# Side-chain swaps in a minibinder for a Sellimonas intestinalis protein

The target is a carrier domain-containing protein from Sellimonas intestinalis.

Target sequence: MSKNDICEKVMGILKQILDYNNGLIPTTYTEEFGERLSSIEFVTFIVEIESEFEIEIDDDDFELNNMDTVEKIANLVTRYLSEEASQ

Starting binder: SNLTPEEEAKAKAELREPIDRIAAKFTEFENGKITHKEFAEIAAKIVEEVLEILKKNGVKDAYEELKGMDVKSMSAEEHLLLIKMAKRLLK

The two are predicted to dock like this:
Amino acid sequence: MSKNDICEKVMGILKQILDYNNGLIPTTYTEEFGERLSSIEFVTFIVEIESEFEIEIDDDDFELNNMDTVEKIANLVTRYLSEEASQ
Amino acid sequence: SNLTPEEEAKAKAELREPIDRIAAKFTEFENGKITHKEFAEIAAKIVEEVLEILKKNGVKDAYEELKGMDVKSMSAEEHLLLIKMAKRLLK
Repeated sequence: MSKNDICEKVMGILKQILDYNNGLIPTTYTEEFGERLSSIEFVTFIVEIESEFEIEIDDDDFELNNMDTVEKIANLVTRYLSEEASQ
Repeated sequence: SNLTPEEEAKAKAELREPIDRIAAKFTEFENGKITHKEFAEIAAKIVEEVLEILKKNGVKDAYEELKGMDVKSMSAEEHLLLIKMAKRLLK
């Protein structure tokens, strides 16, 4: 799965949440969106990411600075998928 | 003692409503409608409903783990992580 494919999937999930709360949808994968989500919306978003990619994101990685752009989330997902492939 | 897929689906369906209520109350706390102490008291009461659902449906490991938690004394961050874990389990 390419990084661009991961970014597209992450953006799709994000758009669903932002449409629901009438938030502005980012136009690039590097645009910061963290303040557009409540804490519960952020948790919901991460759980949907975990489900989409069949991964479990550690609590140590669960922080906004690592997850406030689509690109940062895609990099994190890529890391988890690579670690699964090495096992 | 694993649940069958049908038993698991039943338990998840029963758990969804109280977990959604805890999450909604956390949002009220973050929006300033209630204090964190008020949230913690409400969450502890809803957790009693969750414990009964887990017990009734034979979800022993989750029941024992949740029963051992002092939900009322948790920080806001700990409450959010508990909600995250609950939502993960419902997937």

Every structure and binding effect described here is computed, not measured.

## Glu30→Tyr + Lys87→Arg + Arg88→Gln

Problem: These binder swaps are predicted to impair recognition of the target. True?

Solution: True, severely, and no reliable complex emerges. In the starting design, the first incumbent, Glu30 hydrogen-bonds to target Ser39, Lys87 rests on target Val47, and Arg88 forms salt bridges with target Glu50 and Glu56. Losing these polar links may matter, but no swap is isolated.

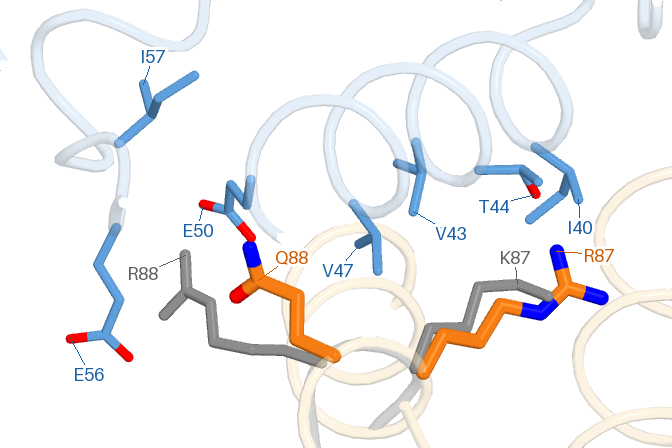
Arg88→Gln and Lys87→Arg overlaid on the earlier pose near target Val47, Glu50 and Glu56, with old side chains gray, new ones orange and target residues blue. Dashes in these pictures mark polar contacts in a single prediction; only those that persist from model to model count as bonds in the text.

## Ile83→Glu

Problem: What does this swap in binder helix 4 do to predicted affinity?

Solution: It lowers it sharply. Ile83 sits against target Ile40, whereas glutamate finds no lasting partner and the binder docks differently. A charge probably suits this hydrophobic spot poorly.

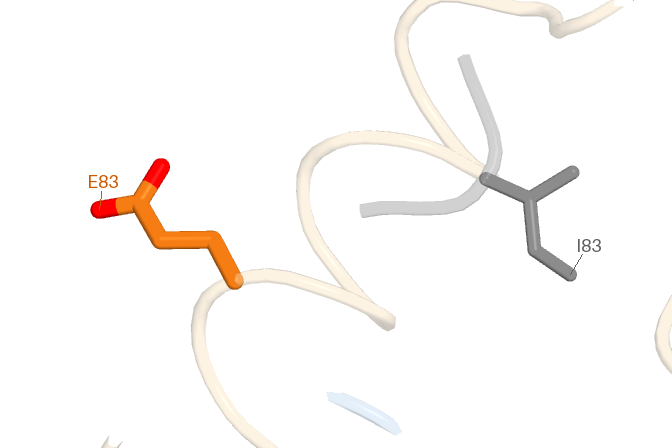
Ile83→Glu, with the old binder overlaid on the new pose and no target residue near enough to draw.

## Phe26→Tyr + Glu30→Pro + Lys84→Arg

Problem: Is predicted binding tighter or looser after these swaps?

Solution: Much looser, with no dependable docking. In the incumbent, Phe26 touches target Ile40, Glu30 bonds to target Ser39, and Lys84 contacts target Val43, Phe62 and Asp59. Proline could disrupt binder helix 1, though the swaps' effects cannot be separated.

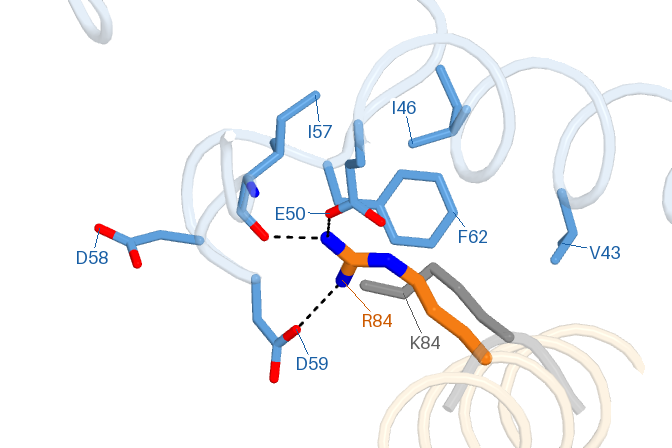
Lys84→Arg near target Val43, Glu50, Asp59 and Phe62.

## Leu80→Asp + Lys84→Phe + Arg88→Phe

Problem: Classify this helix 4 mutant's predicted effect as affinity-enhancing, affinity-reducing or neutral.

Solution: Affinity-reducing. Leu80's packing against target Ser39 and Val43 disappears, as do the salt bridges of Lys84 and Arg88. The binder shifts: Asp80 makes a backbone hydrogen bond with target Tyr20, and the new rings settle around target Ile17 and Thr44. These contacts apparently fail to compensate.

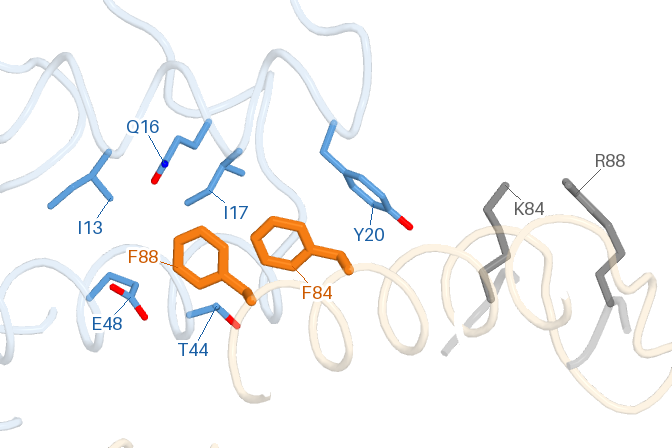
Lys84→Phe and Arg88→Phe near target Ile17, Tyr20 and Thr44, with the old binder overlaid on the new pose.

## Glu30→Arg + Leu80→Phe + Arg88→Gln

Problem: This mutant is expected to recognize the target less well. True?

Solution: True, far less well, and its placement is uncertain. It reverses the binder's charge beside target Ser39, adds bulk against target Val43 and removes the positive partner of target Glu50 and Glu56. Any of these could be responsible.

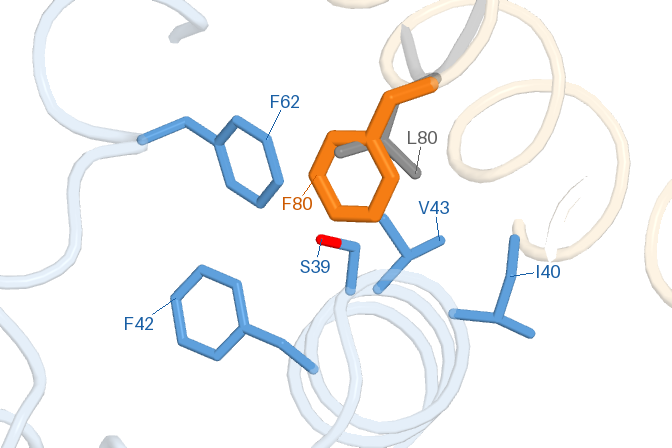
Leu80→Phe overlaid on the earlier pose near target Ser39, Val43 and Phe62.

## Lys87→His

Problem: How does this helix 4 swap affect modelled affinity?

Solution: It holds about steady. Lys87 leans on target Val47, and histidine keeps that contact while also reaching target Val43. The position seems to supply packing that a ring can match. The starting design remains the incumbent.

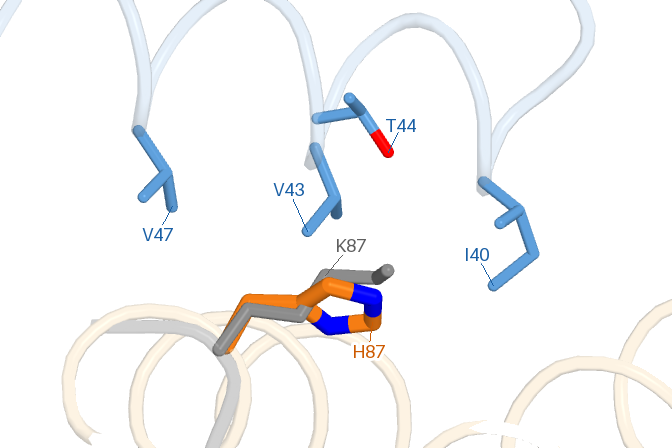
Lys87→His beside target Val43 and Val47.

## Glu77→Phe

Problem: Does this helix 4 swap tighten or loosen predicted binding?

Solution: It tightens it. Glu77 has no stable contact with the target, while phenylalanine lies against target Phe62. An uncharged ring plausibly suits this aromatic neighbor better than a carboxylate does. The mutant becomes the incumbent, carrying Phe77 forward.

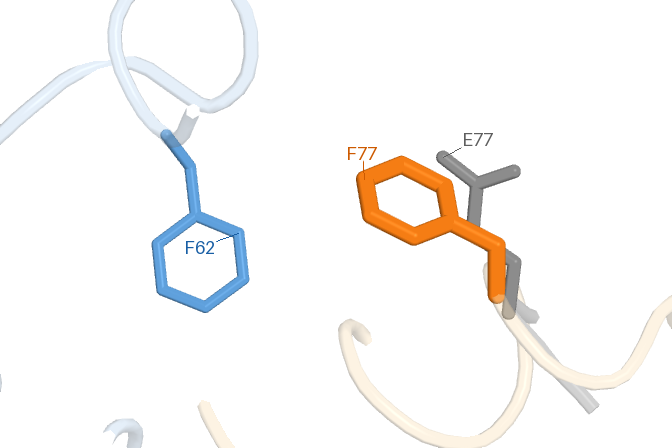
Glu77→Phe beside target Phe62.

## Arg88→Ile

Problem: Is this helix 4 swap computed to be affinity-enhancing, affinity-reducing or neutral?

Solution: Strongly affinity-reducing, leaving no credible complex. Arg88 pairs with target Glu50 and Glu56 and hydrogen-bonds to the backbone of target Ile57. Isoleucine's side chain can do neither, suggesting that this acidic patch needs a long, positive hydrogen-bond donor.

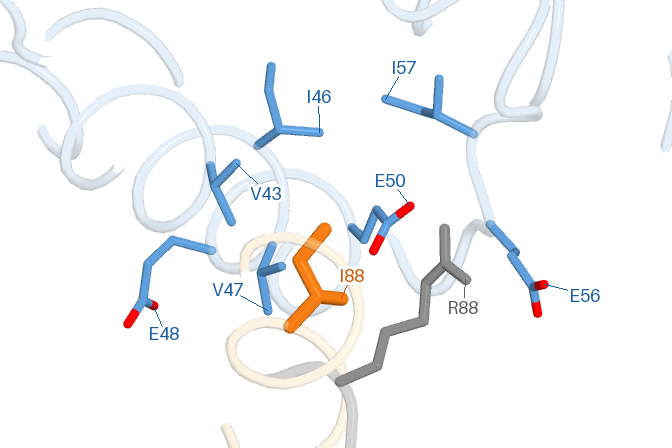
Arg88→Ile overlaid on the earlier pose near target Glu50, Glu56 and Ile57.

## Glu30→Tyr

Problem: On its own, this helix 1 swap impairs predicted recognition. True?

Solution: True, and badly; the binder has no trustworthy placement. Glu30's carboxylate can accept a hydrogen bond from target Ser39, an arrangement that bulky, neutral tyrosine probably cannot reproduce. Mutants containing proline or arginine here also fare poorly, although alongside other swaps.

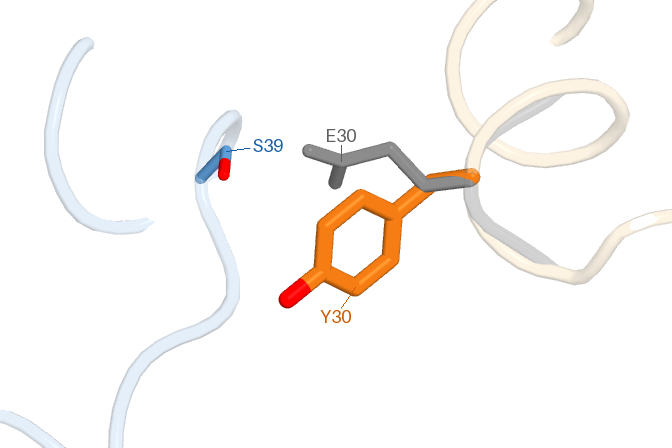
Glu30→Tyr overlaid on the earlier pose beside target Ser39.

## Ile83→Val

Problem: What happens to predicted affinity with valine here?

Solution: It falls steeply, and the docking becomes unreliable. Valine is hydrophobic too, but one carbon smaller, and may fill the space against target Ile40 less well. Together with the glutamate result, this suggests that shape matters as well as polarity.

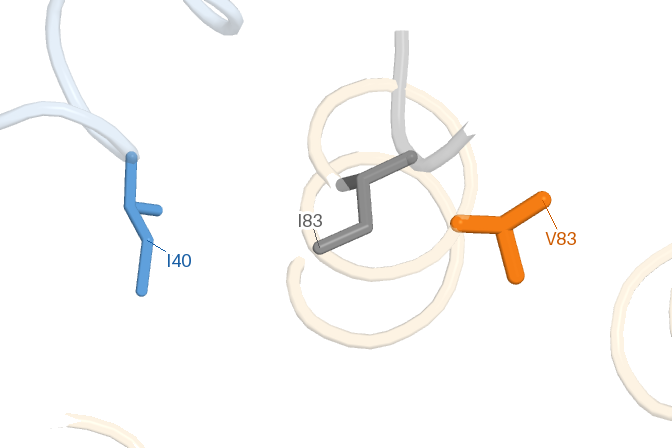
Ile83→Val beside target Ile40.

## Leu81→Glu

Problem: Should we expect tighter or looser binding from this helix 4 swap?

Solution: Far looser, by prediction. Leu81 rests against target Asp59 and Phe62, whereas glutamate brings a negative charge close to Asp59, probably causing repulsion. Binder Phe77 also loses target Phe62, and binder Arg88 trades target Glu56 for Asp59 and Phe62.

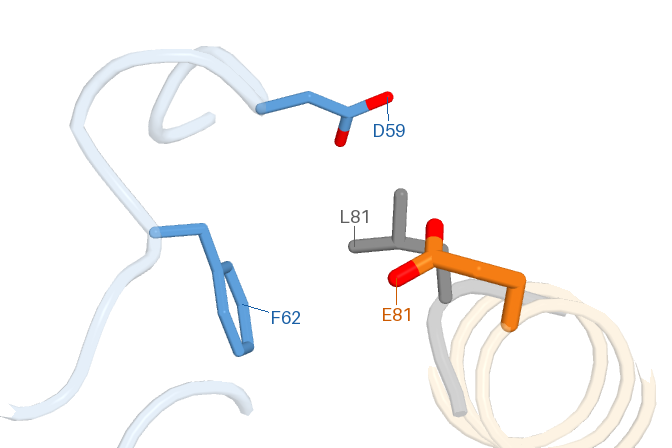
Leu81→Glu near target Asp59 and Phe62.

## Phe77→His

Problem: Classify this swap's modelled effect: affinity-enhancing, affinity-reducing or neutral.

Solution: Roughly neutral. Histidine only grazes target Phe62, so close packing may not be the whole reason phenylalanine outperforms glutamate. Removing the negative charge could also count. The incumbent keeps Phe77.

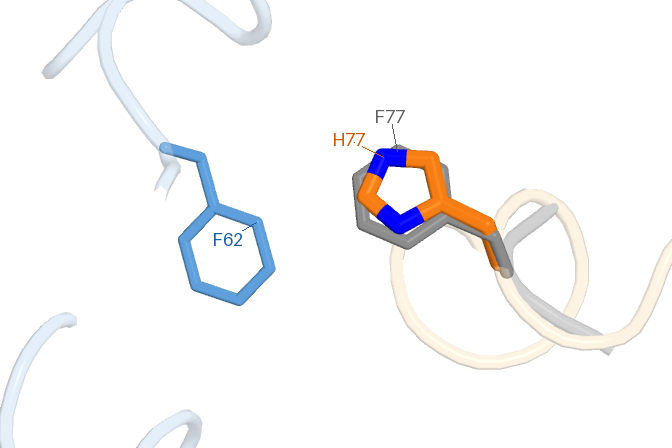
Phe77→His beside target Phe62.

## Glu48→Asp + Ser75→Thr + Lys84→Arg

Problem: Together, these binder swaps are predicted to impair recognition. True?

Solution: Not true; predicted recognition improves. Binder positions 48, in helix 2, and 75, in a loop, make no lasting target contact before or after. Arg84 retains lysine's contacts with target Val43, Phe62 and Asp59, adding a salt bridge to target Glu50 and a hydrogen bond to the backbone of target Ile57. Binder Lys87 also gains target Val43.

Arginine's broad, charged tip is a plausible contributor, but it is never tested alone and also appears in the poorly performing mutant containing Pro30. All three swaps pass into the new incumbent.

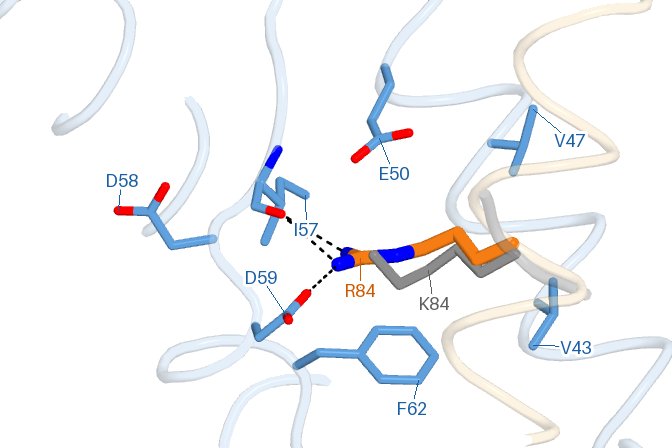
Lys84→Arg near target Glu50, Ile57, Asp59 and Phe62.

## Leu80→Ala

Problem: What does this swap do to computed affinity?

Solution: It lowers it greatly, with no convincing bound arrangement. The incumbent's Leu80 nestles against target Ser39, Val43 and Phe62, and alanine likely leaves a gap. The earlier mutants containing aspartate or phenylalanine are consistent with a preference for leucine's size and hydrophobicity.

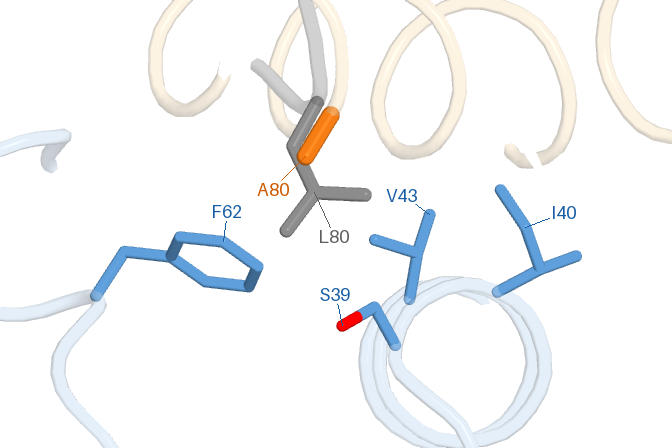
Leu80→Ala overlaid on the earlier pose near target Ser39, Val43 and Phe62.

## Ile83→Met

Problem: Is modelled binding tighter or looser with methionine here?

Solution: Looser. Methionine still touches target Ile40, and binder Arg88 gains target Val47, so the contacts do not explain the decline. Isoleucine may simply fit better than flexible methionine, smaller valine or charged glutamate.

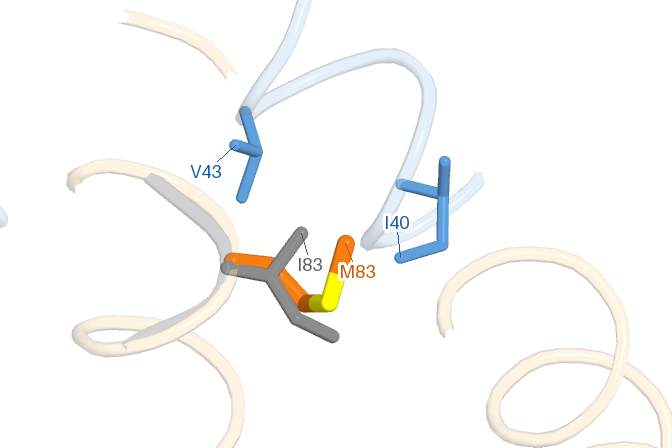
Ile83→Met near target Ile40 and Val43.

## Lys87→Arg

Problem: Alone, is this swap predicted to be affinity-enhancing, affinity-reducing or neutral?

Solution: Affinity-reducing. The incumbent's Lys87 lies across target Val43 and Val47, while arginine keeps only Val47. Its large polar tip may sit less comfortably on this hydrophobic surface. The lost contact is an uncertain explanation, since histidine's gain of Val43 brings no clear benefit.

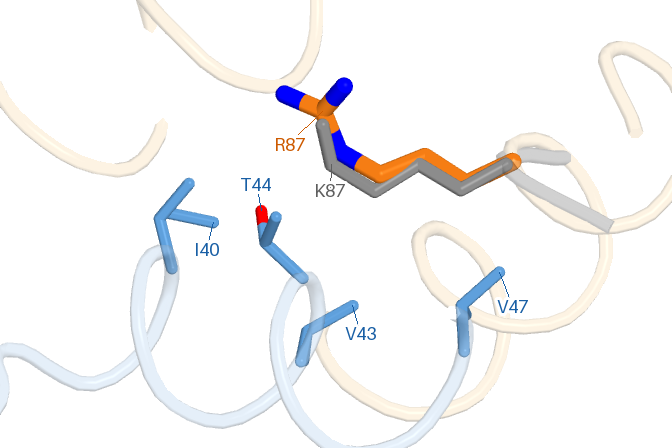
Lys87→Arg near target Val43 and Val47.

## Ala23→Arg

Problem: This helix 1 swap is expected to impair recognition. True?

Solution: True, drastically, and no well-defined complex is predicted. Ala23 places a small methyl group against target Ile40. A long, charged arginine probably has no room there.

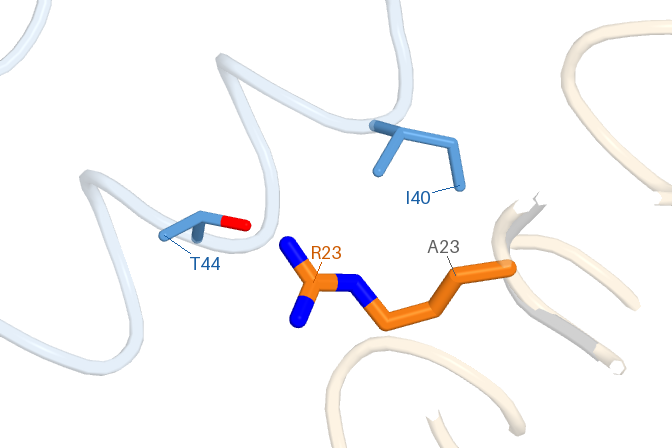
Ala23→Arg overlaid on the earlier pose near target Ile40 and Thr44.

## The resulting design

The best design carries Glu48→Asp + Ser75→Thr + Glu77→Phe + Lys84→Arg. It is predicted to bind far better than the starting design, with a confidently modelled interface.

Final binder: SNLTPEEEAKAKAELREPIDRIAAKFTEFENGKITHKEFAEIAAKIVDEVLEILKKNGVKDAYEELKGMDVKSMTAFEHLLLIRMAKRLLK

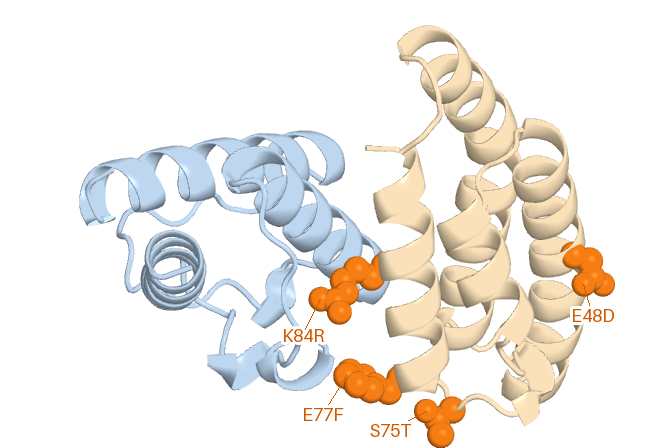
The final complex, with the target pale blue, the binder pale orange and side chains that differ from the start as orange spheres.

## What this target wants

The predictions favor closely fitted hydrophobic packing, supplied by binder helices 1 and 4. Small Ala23, aromatic Phe26 and branched Ile83 surround target Ile40. Leu80 covers target Val43 and Phe62, with Leu81 and a ring at binder position 77, phenylalanine or histidine, also beside Phe62. Lysine or histidine at binder position 87 suits target Val43 and Val47.

Polar partners complete the interface. Binder Glu30 hydrogen-bonds to target Ser39, while Arg84 and Arg88 meet the acidic patch of target Glu50, Glu56 and Asp59 and the backbone of Ile57. Binder Lys91 pairs with target Glu48, though it is never varied.

On the binder, the predictions argue against acids at 77, 81 or 83, smaller side chains at 80 or 83, and arginine at 23 or 87. They also disfavor replacing Glu30 or Arg88, and even the conservative swap of Ile83 for methionine.